# Designing a minibinder for deoxycytidylate deaminase

Target, deoxycytidylate deaminase: CSESARRETAKNRTHGEGETKKRQGYLEWPEYFMAVAFLSAQRSKDPSSQVGACIVNQENKIVGIGYNGMPNGCDDDLLPWSRSADNKLDTKYPYVCHAELNAIMNKNSADVKGCTMYVALFPCNECAKLIIQAGIKDVIYLSDKYHDTPEMTASRRLLNLAVTKQLIVPIDFNSIGKK

Starting minibinder: RGLLALLLRIFEQKVDQYLNMDDDDDEEDIEVALVQAQFAAFLMQKLIPQVRADGDSEFGDRVERAIARNMRAVRAR

Predicted structure:
Amino acid sequence: CSESARRETAKNRTHGEGETKKRQGYLEWPEYFMAVAFLSAQRSKDPSSQVGACIVNQENKIVGIGYNGMPNGCDDDLLPWSRSADNKLDTKYPYVCHAELNAIMNKNSADVKGCTMYVALFPCNECAKLIIQAGIKDVIYLSDKYHDTPEMTASRRLLNLAVTKQLIVPIDFNSIGKK
Amino acid sequence: RGLLALLLRIFEQKVDQYLNMDDDDDEEDIEVALVQAQFAAFLMQKLIPQVRADGDSEFGDRVERAIARNMRAVRAR
């Protein structure tokens, strides 16, 4: 094949002829889609927790993006954003929608069946139910650090039973900044 | 230069948020701050070679030092 001969010749050329090989260091697809989810999180008005989610179809096309926030039509100036209060109803938790929910509900496609969801944290049990019912095939996350809470145990159990694949992005965070 | 600067701002905000949290904060919020800081640093490290190649090596070096300094503080906690 003529491509093999051309590649060998380019390998032997002097420096002055410029680079003929594809660029190294480009973002792999999982890194790219996680970056989209990361930037989506920056739209969140939640002062304590900003999370995003990105849904991708089998052709590597983005079909849904979301971030955590108050439901559409609910004036987020009239609802509490605090994490703790004497009355639970004065906290954000009864009202705020997770990024996973919003990404599913904001989809640009007729459905998200067979898609992959990118999200920074392993989904909670409520989001796991939505992911399963939407027909999402894979969930890709950055972190699965959690304590043995009932919610996370239920989430893992549900996803395993539904055969929803759970994959961590292979990034070595321990090496960052040690140069 | 614009994207790297944006990521640096976000990175420093997330590091500051993480370092100011304690045992009274929600464990999930602590984990989000940490993992987003780490991912911002990952993205910045991917961009530094391009910024250097575009002739802005001083800014690339400044960002690299900022990553190293902040990640030491994160690990020391």
């Amino acid at each position: 094949c003529s491509e093999s001969a051309r590649r060998e010749t380019a390998k032997n050329r002097t420096h002055g002829e410029g680079e003929t090989k594809k660029r190294q260091g480009y973002l792999e697809w999982p890194e790219y889609f996680m970056a989209v989810a990361f930037l989506s999180a920056q739209r969140s008005k939640d002062p304590s927790s900003q999370v995003g989610a990105c849904i991708v179809n089998q052709e590597n096309k983005i079909v849904g993006i979301g971030y955590n926030g108050m439901p559409n039509g609910c004036d987020d100036d009239l609802l509490p954003w605090s994490r703790s209060a004497d009355n639970k109803l004065d906290t954000k938790y009864p009202y705020v929608c997770h990024a996973e929910l919003n990404a599913i509900m904001n989809k640009n496609s007729a459905d998200v069946k067979g898609c992959t969801m990118y999200v920074a944290l392993f989904p909670c049990n409520e989001c796991a139910k939505l992911i399963i019912q939407a027909g999402i095939k894979d969930v890709i996350y950055l972190s699965d650090k959690y304590h043995d809470t009932p919610e996370m145990t239920a989430s893992r159990r549900l996803l395993n039973l539904a055969v929803t694949k759970q994959l961590i992005v292979p990034i070595d965070f321990n090496s960052i900044g040690k140069k | 230069r614009g994207l790297l600067a944006l990521l640096l701002r976000i990175f420093e905000q997330k590091v500051d948020q993480y370092l100011n949290m304690d045992d009274d904060d929600d464990e999930e919020d602590i984990e989000v701050a940490l993992v987003q800081a780490q991912f911002a640093a990952f993205l910045m490290q991917k961009l530094i070679p391009q910024v250097r190649a575009d002739g802005d090596s001083e800014f690339g070096d400044r960002v690299e030092r900022a990553i190293a300094r902040n990640m030491r503080a994160v690990r020391a906690r």

All structures and binding effects here were predicted by computation, not measured in experiments.

Design 1 carried L3M+V32N+Q36N+F42W. On binder helix 2, V32 had touched target V51 and L121, Q36 target F38 and Q50, and F42 target E31 and I171; L3 had no steady partner. Predicted affinity was essentially unchanged, so the starting sequence remained the template. N32 gained a hydrogen bond to the target's Q50 backbone while the shortened N36 lost one, possibly an even trade.

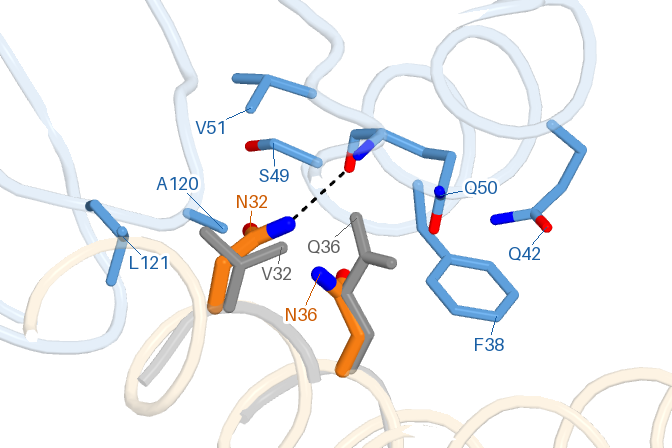
V32N+Q36N near target F38, Q50 and L121, with old side chains gray, new ones orange and target residues blue. The close-ups each come from a single predicted structure, whose polar contacts are dashed; only those that persist from model to model count as bonds in the text.

Design 2 made D26Y+Q38E+F42L. Loop residue D26 had hydrogen-bonded to target Y93, Q38 had rested on target F173, and F42 on target E31 and I171. The predicted effect was strongly negative. Y26 reached target R83 and E38 kept its partner, but L42 lost target E31, perhaps covering less surface than an aromatic ring.

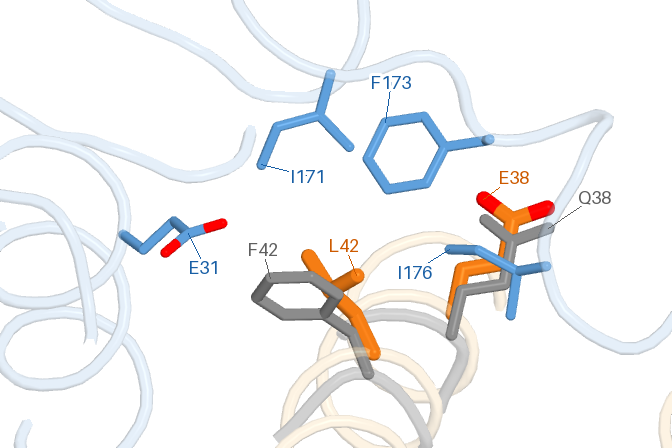
F42L+Q38E beside target E31, I171 and F173.

Design 3 combined I10R+E27R+L43V+R75Q. I10, on helix 1, had contacted target F38 and Q42, E27 target H147, and L43 target A35 and F38. R75, on helix 3, had bonded to the backbone of target N174 and I176. Predicted affinity fell sharply. R27 moved to target Y146, while the other three largely disengaged. Lost hydrophobic packing and backbone bonds probably both contributed.

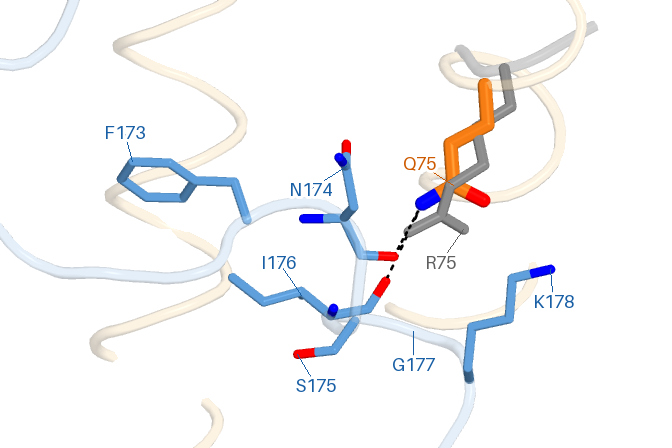
R75Q beside target N174, I176 and K178.

Design 4 made V32N alone, replacing the valine against target V51 and L121. Predicted affinity increased, and this became the template. N32 still touched target L121 and hydrogen-bonded to the target's Q50 backbone, suggesting that a small amide suited this partly polar spot. Its companions in design 1 had apparently masked the benefit.

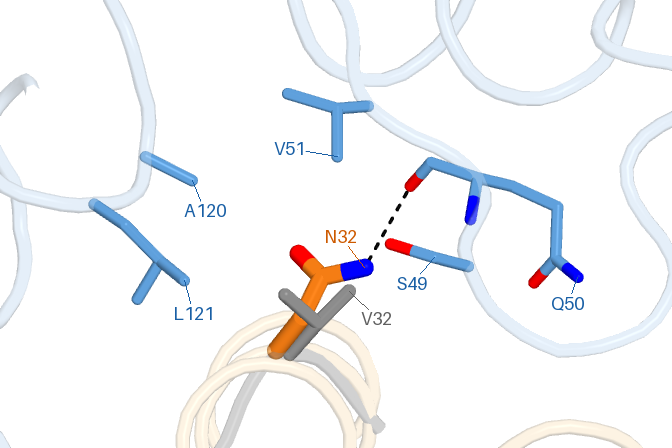
V32N among target Q50, V51 and L121.

Design 5 introduced K14Q on helix 1, where lysine had hydrogen-bonded to target Q50. The predicted effect was neutral, and K14 stayed. Glutamine bonded to the same partner, so that contact seemed not to require a charge.

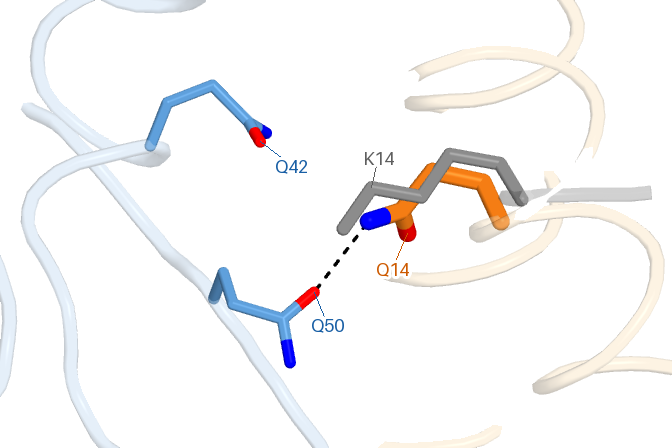
K14Q near target Q42 and Q50.

Design 6 placed E28A+L34K+D54E on helix 2. E28 had grazed target L121 and M152; the others lacked steady contacts. The predicted effect was positive, and all three entered the template. A28 settled against target Y146, while K34 and E54 stayed off the interface. A methyl group may have suited these hydrophobic neighbors better than an acid, though it was never tested alone.

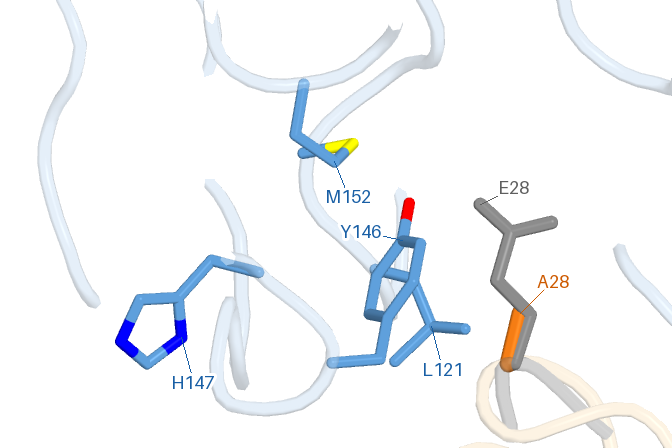
E28A near target L121, Y146 and M152.

Design 7 carried E27K+A41V+K46M+R75K. E27 had only brushed target Y146, A41 target I176, and K46 the region around target L27; R75 had bonded to the target's I176 backbone. A large decrease in predicted affinity followed. K27 met target H147, M46 target L27, and V41 and K75 target F173. The backbone bond disappeared, perhaps because lysine lacked arginine's broad hydrogen-bonding tip.

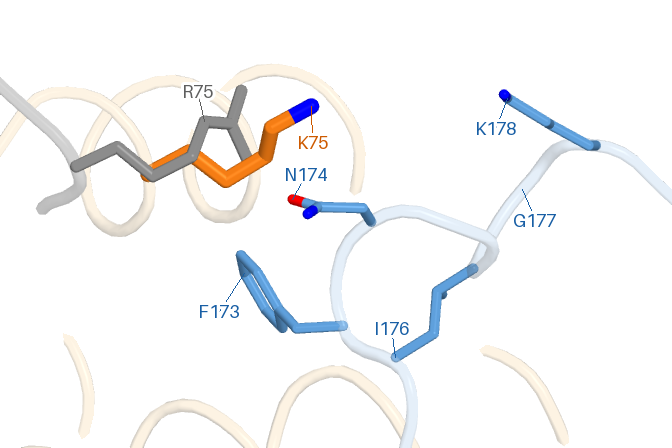
R75K beside target F173, I176 and K178.

Design 8 made D25N+A40R+K46H. D25 had formed a salt bridge with target R83, A40 had sat against target F38, and K46 had skimmed the target around L27. The predicted effect was strongly negative. The binder could not be placed reliably, leaving no contacts to interpret. Crowding by R40 and loss of the D25 charge were plausible causes.

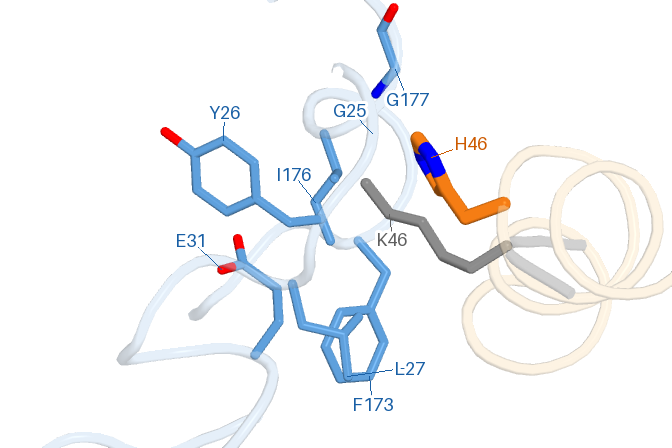
K46H near target Y26, L27 and E31.

Design 9 combined K14Q+A28Q+A33T+R62E. K14 had bonded to target Q50 and A28 had touched target Y146; A33 and R62 had no steady partners. Predicted affinity decreased. Both glutamines kept those contacts, and T33 grazed target S48. Elsewhere, binder Q36 lost its bond to target Q42, but other bonds formed, leaving no clear explanation.

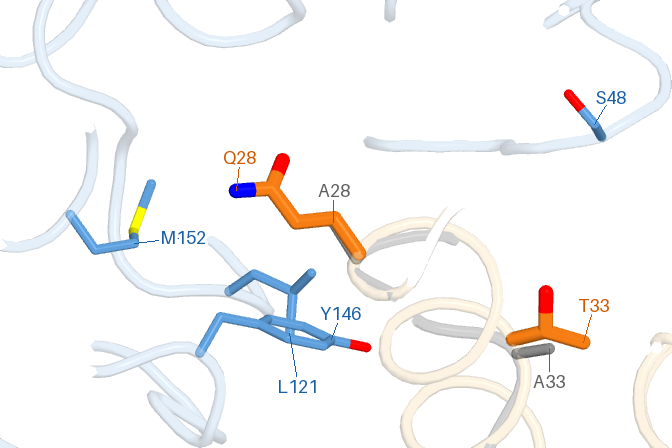
A28Q+A33T near target S48 and Y146.

Design 10 introduced E64D at a helix 3 position outside the interface. Predicted affinity held level, and the template stood. The shorter acid also found no partner, consistent with a tolerant position.

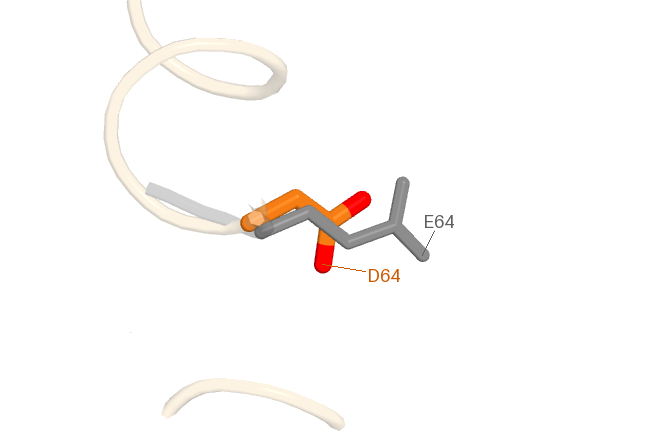
E64D, with no target residue close enough to show.

Design 11 carried D25S+D26Q+F39M. D25 had paired with target R83, and D26 had brushed target R83 and Y93. F39, on helix 2, had nestled among target M34, A35, F38, L142, I171 and F173. The predicted effect was negative. Q26 bonded to target Y93, but S25 gave up the salt bridge and M39 lost target I171. Either loss could have mattered.

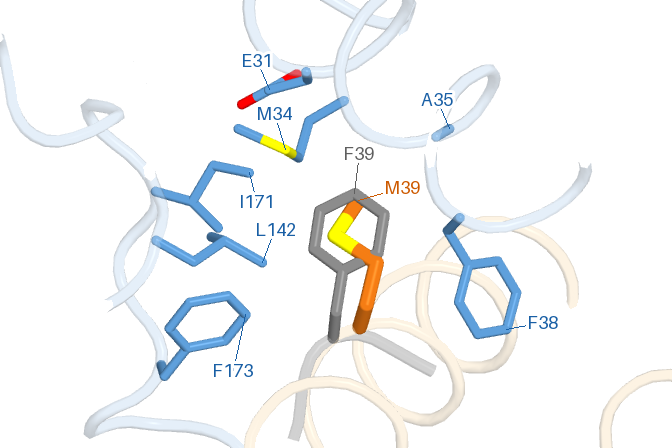
F39M among target M34, F38, L142 and I171.

Design 12 made Q36F+F39W+A40M+R75N. Q36 had bonded to target Q42 and Q50, F39 had occupied the hydrophobic patch, A40 had touched target F38, and R75 had bonded to target I176. Predicted affinity dropped steeply. W39 retained the patch, but F36 and N75 lost those hydrogen bonds and M40 had no steady contact. Three enlarged neighbors may also have disturbed the helix's fit.

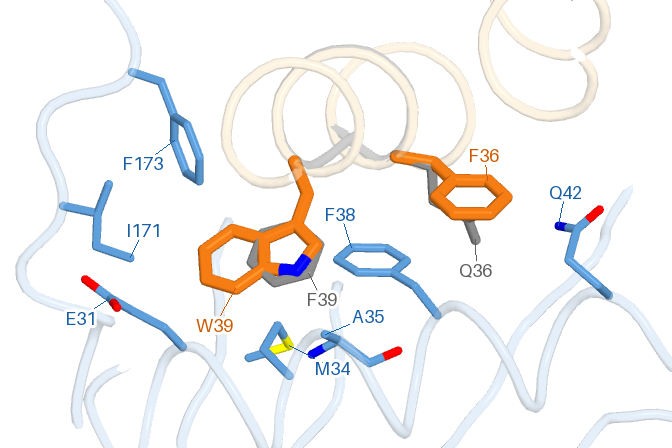
F39W+Q36F near target M34, F38 and Q42.

Design 13 combined L7A+E31H+A68I. L7 had grazed target F38, and A68 had touched target G177. Binder E31 had bonded to target S143 while lying against target L121 and Y146. The predicted effect was large and negative. H31 kept the bond but exchanged target L121 for K145, I68 added target K179, and A7 lost contact. These modest shifts did not explain so large a drop.

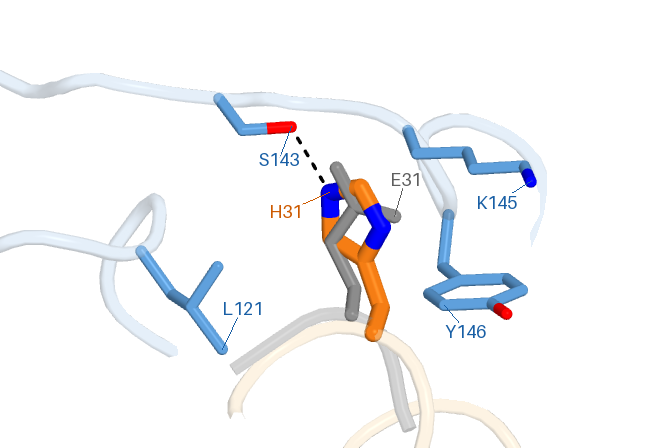
E31H beside target S143, K145 and Y146.

Design 14 carried K14Q+Q36E+Q38H+F39N. K14 had bonded to target Q50, and Q36 to target Q42 and the Q50 backbone; Q38 had touched target F173, and F39 the hydrophobic patch. Predicted affinity decreased greatly. Q14 and H38 kept their partners, but E36 and N39 retained only target F38. Asparagine was probably too small and polar for the patch, and charged glutamate lacked glutamine's hydrogen-bond donor.

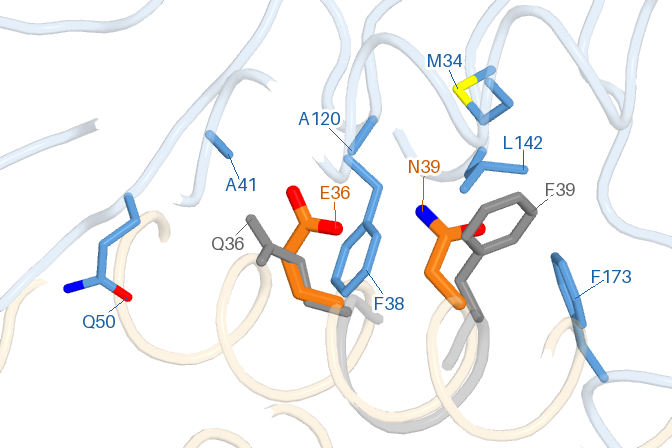
F39N+Q36E near target F38, Q50 and L142.

Design 15 made K14L+V35L+I67L. K14 had bonded to target Q50, V35 had fitted against target L142, S143 and F173, and I67 had skimmed target I176 and G177. The predicted effect was negative. L14 traded its bond for contact with target F38, and L67 met target I176. L35 shifted toward target A120 and L121, possibly displacing binder N32, which lost the latter contact.

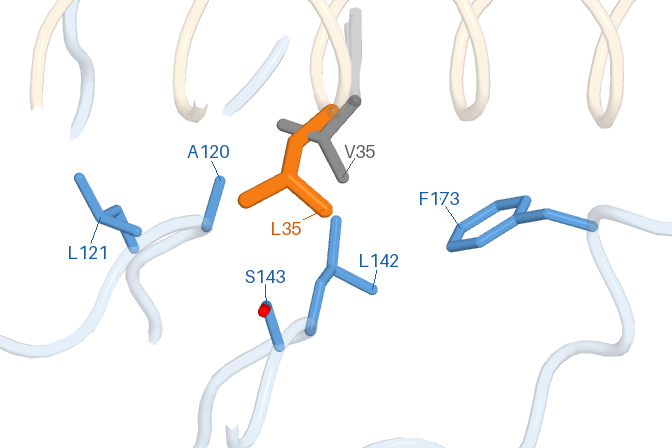
V35L among target A120, L121 and L142.

Design 16 combined R1G+E27P+Q45E+L47V. Q45 had rested on target I176 and E27 had brushed target Y146; R1 and L47 lacked steady partners. Predicted affinity rose, and all four joined the template. Of these, only E45 gained a contact, a hydrogen bond to the target's G177 backbone, while binder R75 added backbone bonds to target F173 and N174. A better hold on this tail was a plausible reason, though no substitution was isolated.

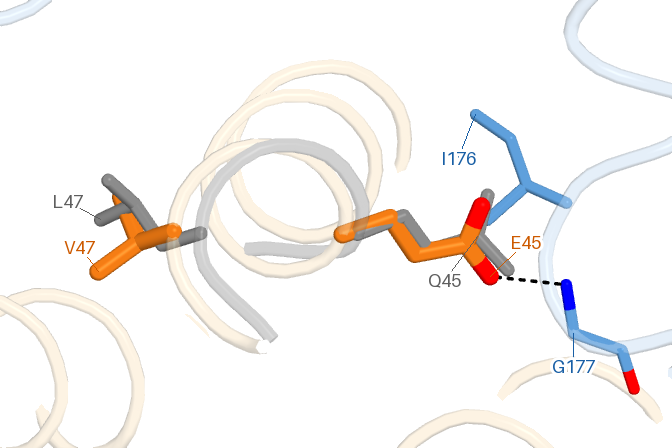
Q45E+L47V with target I176 and G177.

Design 17 carried I10H+N32V+F39Y+L43M. I10, F39 and L43 had all contacted target F38, and N32 had bonded to the target's Q50 backbone. The predicted effect was strongly negative. H10 bonded to target Q42 and Y39 to the target's E31 backbone, but H10, M43 and the unchanged A40 all lost target F38, and V32 undid an earlier gain. The new bonds apparently could not compensate.

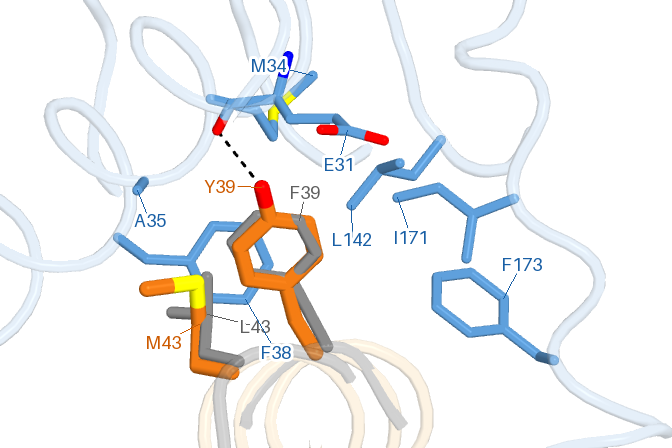
F39Y+L43M near target E31, A35 and F38.

The best was design 16, carrying R1G+E27P+E28A+V32N+L34K+Q45E+L47V+D54E. Its interface was modelled confidently, and its predicted affinity was far above that of the start.

Final sequence: GGLLALLLRIFEQKVDQYLNMDDDDDPADIENAKVQAQFAAFLMEKVIPQVRAEGDSEFGDRVERAIARNMRAVRAR

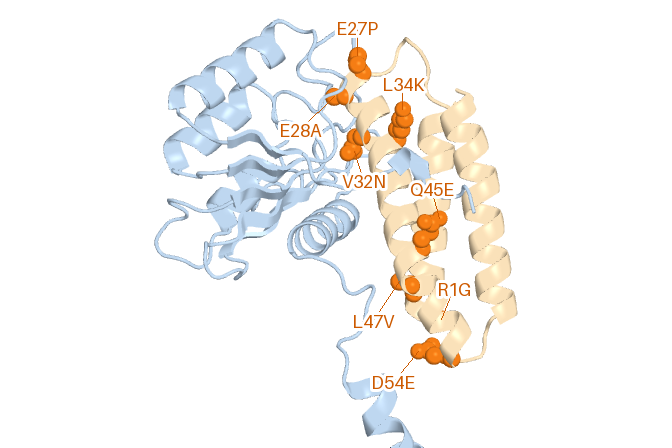
The final complex, with the target pale blue, the binder pale orange and substituted side chains as orange spheres.

The predictions favored a hydrophobic center around target F38: phenylalanine at binder position 39, supported by I10, L43 and a small A40, with compact V35 and aromatic F42 nearby. Around it, they favored polar binder residues that reached the target's backbone, namely the amides N32 and Q36 at target Q50, and E45 and R75 along the target's tail. The best design also kept D25 paired with target R83, E31 bonded to target S143, and A28 against target Y146.

Designs fared worse in prediction when they replaced F39, enlarged positions 35 or 40, stripped packing from target F38, or gave up D25 or R75. Those warnings came from grouped substitutions; only asparagine at position 32 showed a predicted benefit on its own.